The target is ribosome-binding factor A from an unclassified Candidatus Omnitrophota bacterium: MGGTRPERVANEMREYISAIIREDLKDPRIGFVTITRIEVTPDIRNAKVFFSVLGNKEEKAQTTEGLNSATGFIRKMLGVKMRIKFIPELMFKLDESAEYSLHLSQIFDKIKKEKEKDR

The starting design is a three-helix minibinder of 69 residues: SQAERLERNSIALGAEIRRLRRSREAASPEVRRVIDVRILMLIDLRETLKRAPSERLLREAERVLREAQ

Computed backbone of the complex, before any changes:
Amino acid sequence: MGGTRPERVANEMREYISAIIREDLKDPRIGFVTITRIEVTPDIRNAKVFFSVLGNKEEKAQTTEGLNSATGFIRKMLGVKMRIKFIPELMFKLDESAEYSLHLSQIFDKIKKEKEKDR
Amino acid sequence: SQAERLERNSIALGAEIRRLRRSREAASPEVRRVIDVRILMLIDLRETLKRAPSERLLREAERVLREAQ
């Protein structure tokens, strides 16, 4: 009736991390961030936090730098908001497929059209 | 007006999300993961525009929608 415990922790973390970035971080380097997925290890000690940034390469680089510098603050805020005893260590990773998804959407539409022709 | 742009962008973002969900159905697992990332980004953008609109976000939304065509 639900996901595994790591999956449930990841889903909850995603909600809180998104809110913390938007509402509690004041770092001007951080642009418009979407948390795309979180991978939590089975022992719940480590979490890879994948994100995308709306913007150009410089905005992505600045946002990555800002998030990396804010890891400790974000982890502290998670401890306050989630009320769990142990918060996984966080590693922010840029999800490079966000820019790729714009391109692949167009390629996928082309593939669908070619399949319909073969029918 | 800004209100009209917000309404138009919200409707267009919703339509793009629905289009991607339909495309997702036939996609391979690899393509599906990429589509899911884009859907999440569009949902966040639409939600943020509703709560805290800005000219910059409106322009970015309009650019994203144009490039999706």

The site spans the target's strand residues T34, T36 and S52, its hydrophobic loop residues F32 and L54, and helices bearing R22, E59 and F108. The binder meets it mainly through helices 2 and 3. All structures and binding effects described here are computed rather than measured. Each variant is made from the best design so far, called the parent sequence, and compared with it. Substitutions are always in the binder.

Is L40K with E60K predicted to enhance affinity, reduce it or be neutral?

Result: Affinity-neutral in the model, so the parent stays. On helix 2, K40 trades packing against target T36 for T34 and sits near the positive target R14. On helix 3, K60 still touches target L54, adds a hydrogen bond to its backbone, and replaces binder R56 in pairing with target E59. The binder shifts, and gains may offset the repulsion.

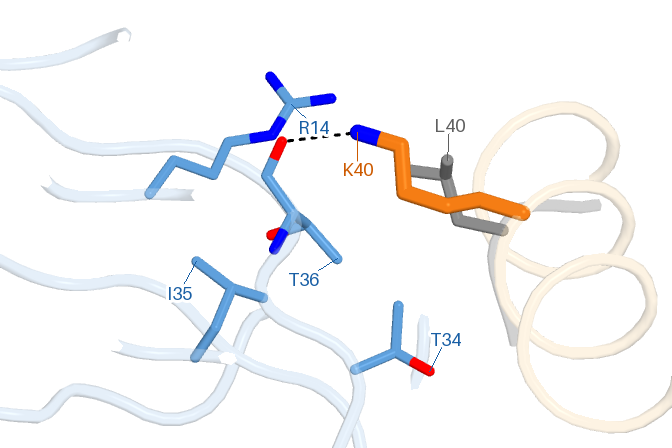
L40K, with the old side chain gray, the new one orange, and target R14, T34 and T36 blue. Only one of the repeated predictions is pictured each time, with dashes for its possible hydrogen bonds; a bond that most other predictions lack is treated as absent in the text.

Would the R51E variant be preferred over the parent sequence for engaging the target?

Result: No; neither is predicted to bind better. This helix 2 substitution removes a positive charge near target R22, but the glutamate finds no lasting partner.

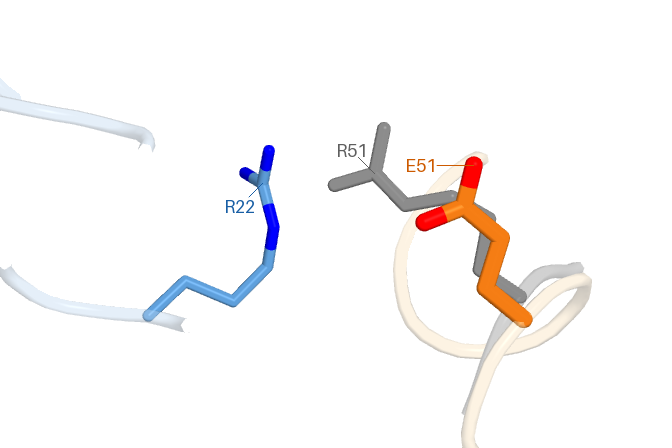
R51E beside target R22.

Which label fits D44L with R51Q: beneficial, detrimental or neutral?

Result: Predicted to be detrimental. No reliable complex emerges. Leucine cannot reproduce the salt bridge to target R22 or the hydrogen bond to target T34 that D44 makes from helix 2. That is a plausible cause, though R51Q may contribute.

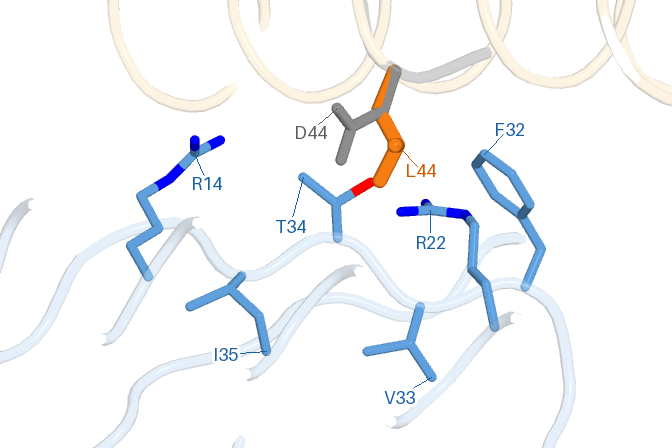
D44L laid onto the parent's pose, near target R22, F32 and T34.

How should T48W with L57V affect complex formation?

Result: It is predicted to be about unaffected. On helix 2, W48 rests against target R22 instead of hydrogen-bonding to it. Both it and V57, on helix 3, keep contact with target F32. Binder R56 reaches that ring while binder D44 and L45 leave it, and D44 loses its hydrogen bond to target T34.

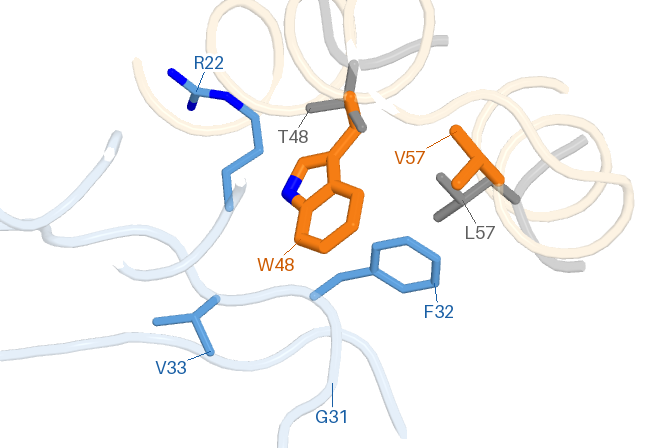
T48W and L57V around target R22 and F32.

Does L20A with E67D make a better or a worse binder?

Result: Neither; predicted binding stays comparable. Position 20, on helix 1, has no stable target contact with either side chain. Position 67, on helix 3, merely goes from grazing target L102 and Q106 to grazing S105.

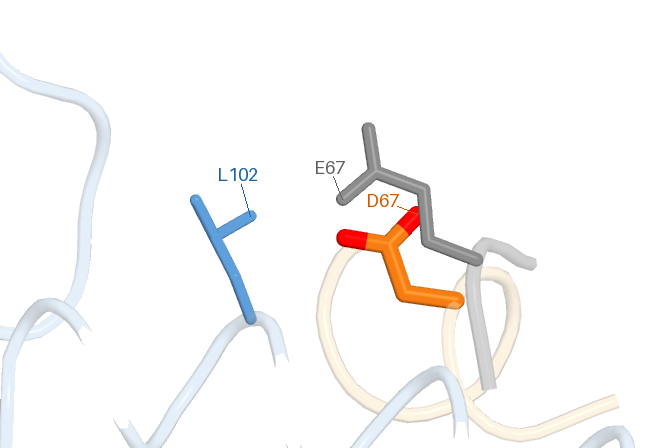
E67D near target L102.

How would you categorise the predicted effect of L45I with R51G on affinity?

Result: Affinity-reducing in the model. The parent's L45, on helix 2, lies against target F32 and L54, but the variant cannot be placed reliably. Isoleucine may fit poorly, or glycine may loosen the helix; this pair cannot separate the two.

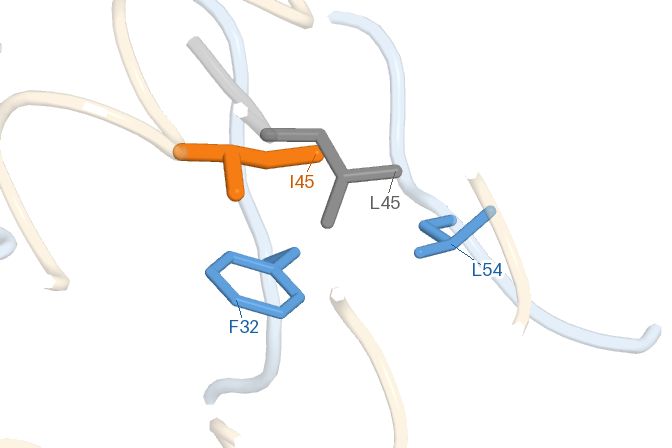
L45I with target F32 and L54.

Would R38K with A61V be preferred over the parent sequence?

Result: No, the parent is predicted to bind better. Its R38, on helix 2, touches target S101, while A61, on helix 3, makes no regular target contact. The variant's placement is uncertain, so contacts cannot explain the loss.

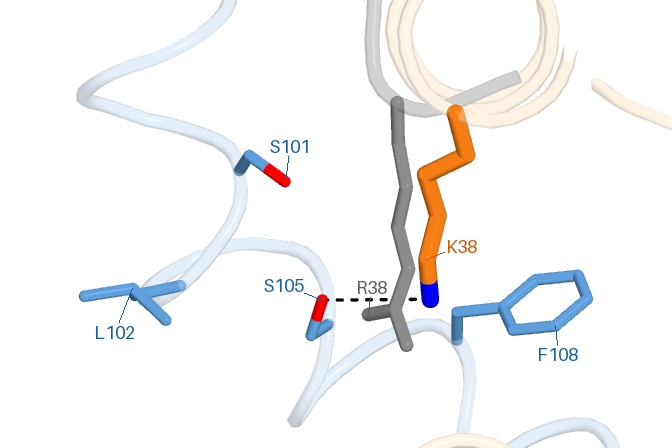
R38K near target S101, S105 and F108.

Is R38K with E67L beneficial, detrimental or neutral?

Result: Detrimental, by prediction, again without a dependable bound structure. Binder E67 is peripheral, and both R38K variants fare worse. Lysine may be a poor replacement for arginine beside target S101, although it is not tested alone.

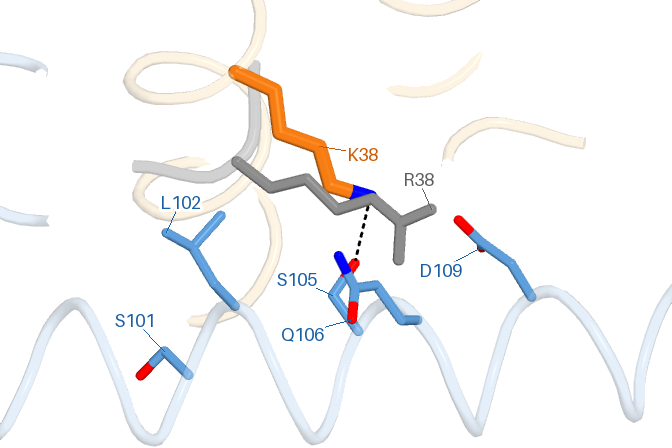
R38K near target S101, S105 and D109.

What do you predict for complex formation with R19M and D44Y?

Result: It is predicted to be disfavoured, and the binding geometry is unclear. R19, on helix 1, only brushes target S105 in the parent. Suspicion therefore falls more on position 44, where a bulky neutral ring replaces the acid paired with target R22.

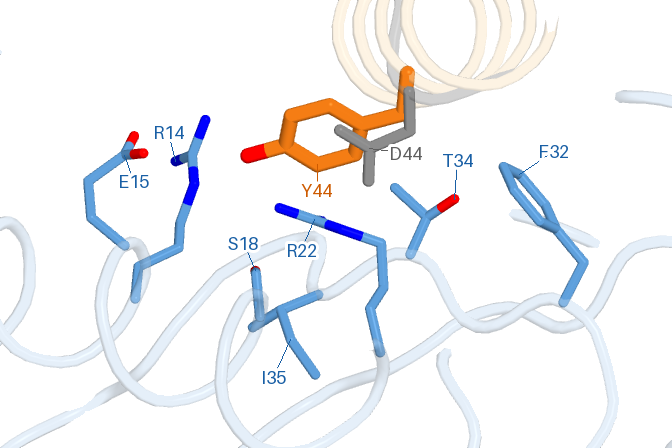
D44Y among target R14, R22, F32 and T34.

Could you assess whether D44I with V64D gives a better or a worse binder?

Result: A worse binder is predicted, with no trustworthy placement. Another loss of the acid at 44 strengthens the case for its salt bridge. However, V64D also puts a charge on helix 3 near the hydrophobic target L54.

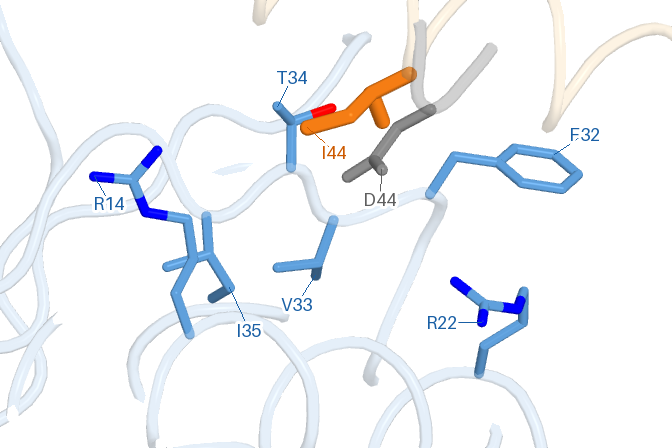
D44I near target R22, F32 and T34.

Is V31I with E60V expected to enhance affinity, reduce it or be neutral?

Result: Predicted to be affinity-enhancing, so this becomes the parent sequence. I31, on helix 2, loses contact with target F108, while V60 offers target L54 a nonpolar neighbour in place of an acid. The binder shifts, bringing its M41 against target S52 and V53 and letting its R63 hydrogen-bond to the backbone of target L54. Better hydrophobic matching is plausible, but neither substitution is isolated.

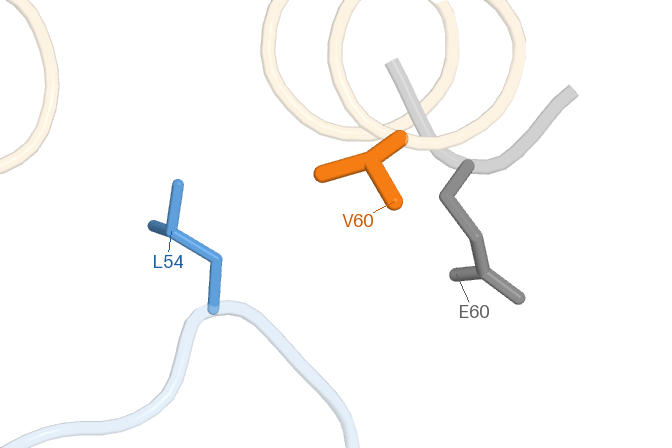
E60V beside target L54.

Would V34I with R38L engage the target better than the new parent?

Result: No, the parent is expected to bind better. On helix 2, position 34 moves from target S101 and L102 to A98 and I107, and position 38 goes from skimming target L54 to resting on F108. The shifted binder gains other contacts too, so the contacts offer no clear explanation.

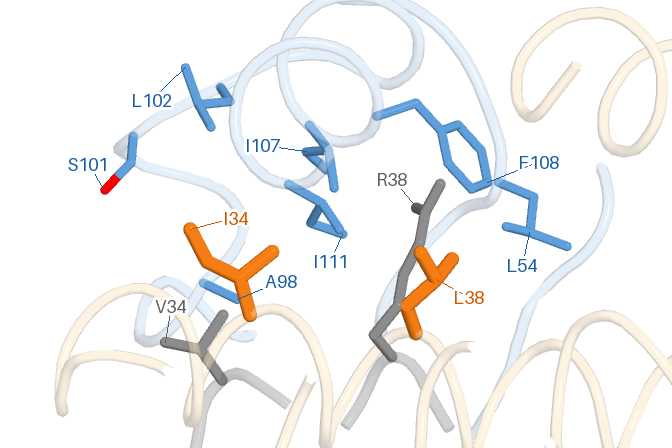
V34I and R38L among target A98, S101, I107 and F108.

Which label suits I31V with V60L: beneficial, detrimental or neutral?

Result: Beneficial in the prediction, and both are carried forward. The restored V31 touches target I107, and as the binder shifts, the longer L60 spans target F32 and L54. This sequence differs from the start only by E60L, which therefore accounts for the net gain so far.

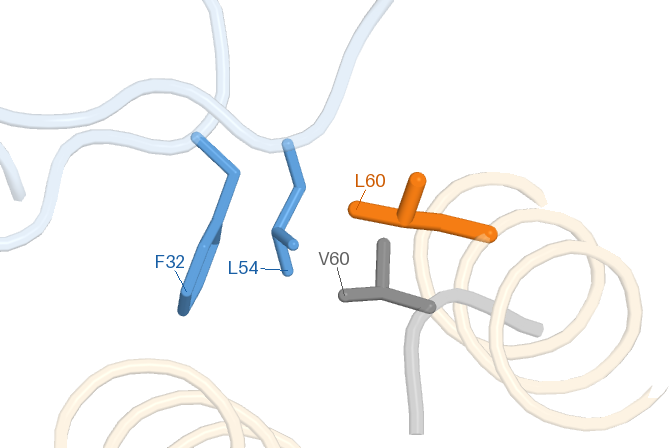
V60L with target F32 and L54.

What effect should L57K with L60Y have on complex formation?

Result: It is predicted to be strongly disfavoured. K57 gives up leucine's contact with target F32. Y60 retains that ring and hydrogen-bonds to target E59, but leaves target L54. The polar bond apparently cannot make up for the lost hydrophobic packing.

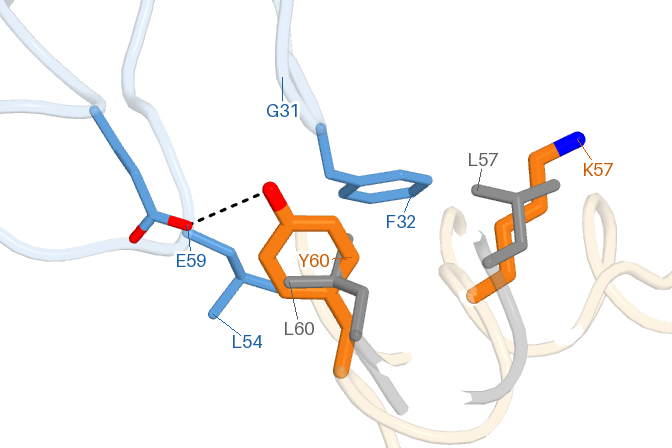
L60Y and L57K around target F32, L54 and E59.

Does T48I with L60E turn this into a better or a worse binder?

Result: A far worse binder is predicted, with no credible bound arrangement. The parent's T48 lies against target R22 and F32. Returning position 60 to glutamate undoes the favourable leucine and probably hurts, though T48I may add to the damage.

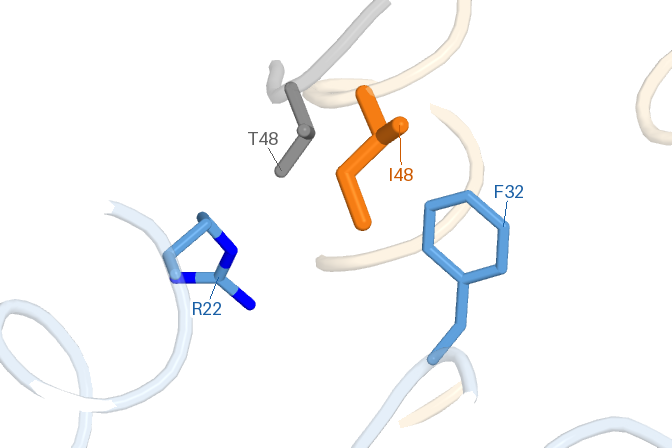
T48I near target R22 and F32.

Which predicted category fits R33Y with M41E: affinity-enhancing, affinity-reducing or affinity-neutral?

Result: Affinity-enhancing as modelled, and both helix 2 substitutions join the parent sequence. Binder R33 pairs with target D95 and hydrogen-bonds to S97, but sits near the positive target R37. Y33 removes that repulsion, hydrogen-bonds to target R37 and D95, and lies against D95, S97 and A98. Binder E41 keeps methionine's contacts with target T34 and L54, loses V53 and forms a hydrogen bond to S52. Either substitution could drive the gain.

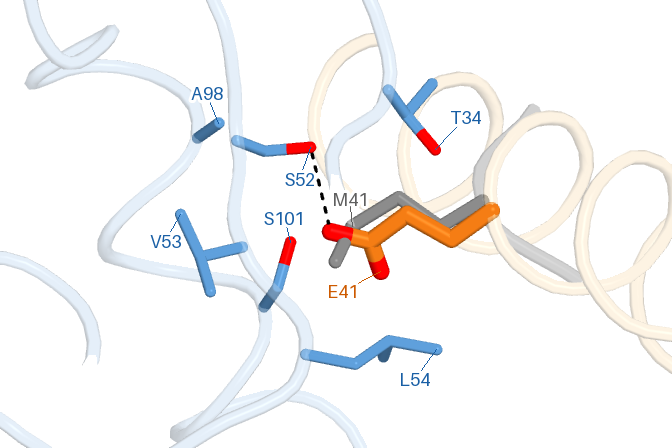
M41E among target T34, S52, V53 and L54.

Would L45I alone be preferred over the parent sequence?

Result: No, the parent is predicted to bind far better. Both side chains touch target F32 and L54, so the partners do not explain the gap. Isoleucine branches closer to the backbone, which may spoil the fit or suit the helix less well.

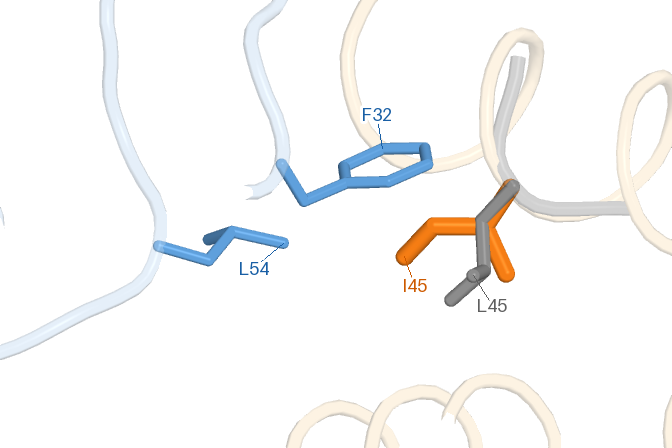
L45I beside target F32 and L54.

Is S23Y with E41I best labelled beneficial, detrimental or neutral?

Result: Strongly detrimental in the model. Y23, on helix 1, gains contact with target F108. I41 touches target T34, S52 and L54 but cannot supply glutamate's hydrogen bond. Binder Y33 also loses packing with target D95, and binder R51 its salt bridge to target E23. The missing bond to target S52 may matter, but neither substitution is isolated.

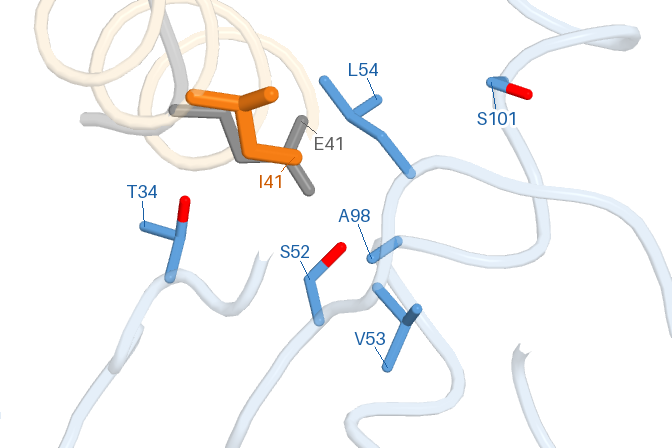
E41I among target T34, S52 and L54.

What outcome do you predict for complex formation with D44E?

Result: It is predicted to be favoured, and the substitution is kept. E44 preserves the salt bridge to target R22, the hydrogen bond to target T34 and the existing packing, and now also packs against T34. Binder V31 gains contact with target F108. The extra methylene probably lets the same charge sit more snugly.

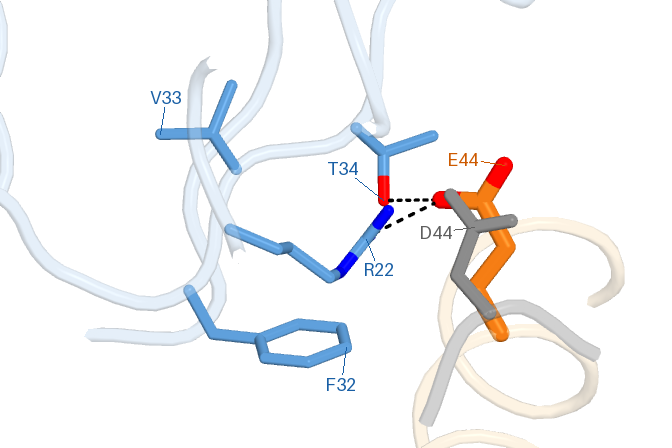
D44E with target R22, F32 and T34.

The best design overall carries R33Y, M41E, D44E and E60L, and is predicted to bind far better than the start, with a confidently modelled interface: SQAERLERNSIALGAEIRRLRRSREAASPEVRYVIDVRILELIELRETLKRAPSERLLRLAERVLREAQ

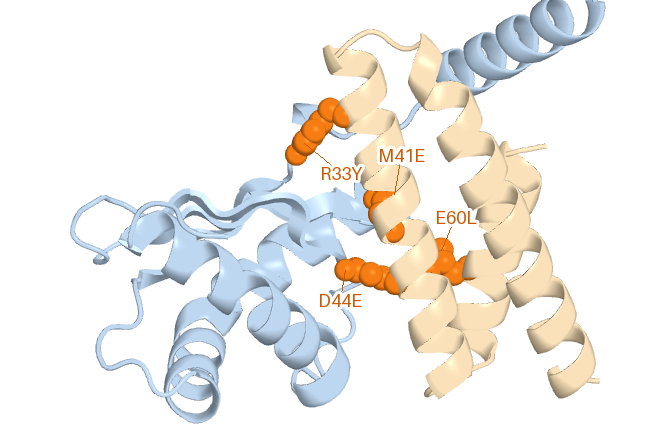
The final complex, with the target pale blue, the binder pale orange and side chains that differ from the start as orange spheres.

For this target, the predictions favour hydrophobic cover over its F32 and L54, supplied by leucines at binder positions 45, 57 and 60. The evidence is direct for 45 and 60, while 57 accepts valine alongside T48W. Beside this patch, binder position 44 does best with an acid facing target R22 and T34, preferably glutamate. Binder Y33 and E41 are favoured as a pair, with tyrosine hydrogen-bonding to target R37 and D95 and glutamate to target S52.

The predictions argue against isoleucine at binder position 45. With less certainty, because the substitutions come in pairs, they also discourage hydrophobic or aromatic residues at 44, replacing R38, and combining L57K with L60Y or S23Y with E41I. Extra contact with target F108 does not ensure better predicted binding, so the leucine patch and its polar neighbours deserve priority.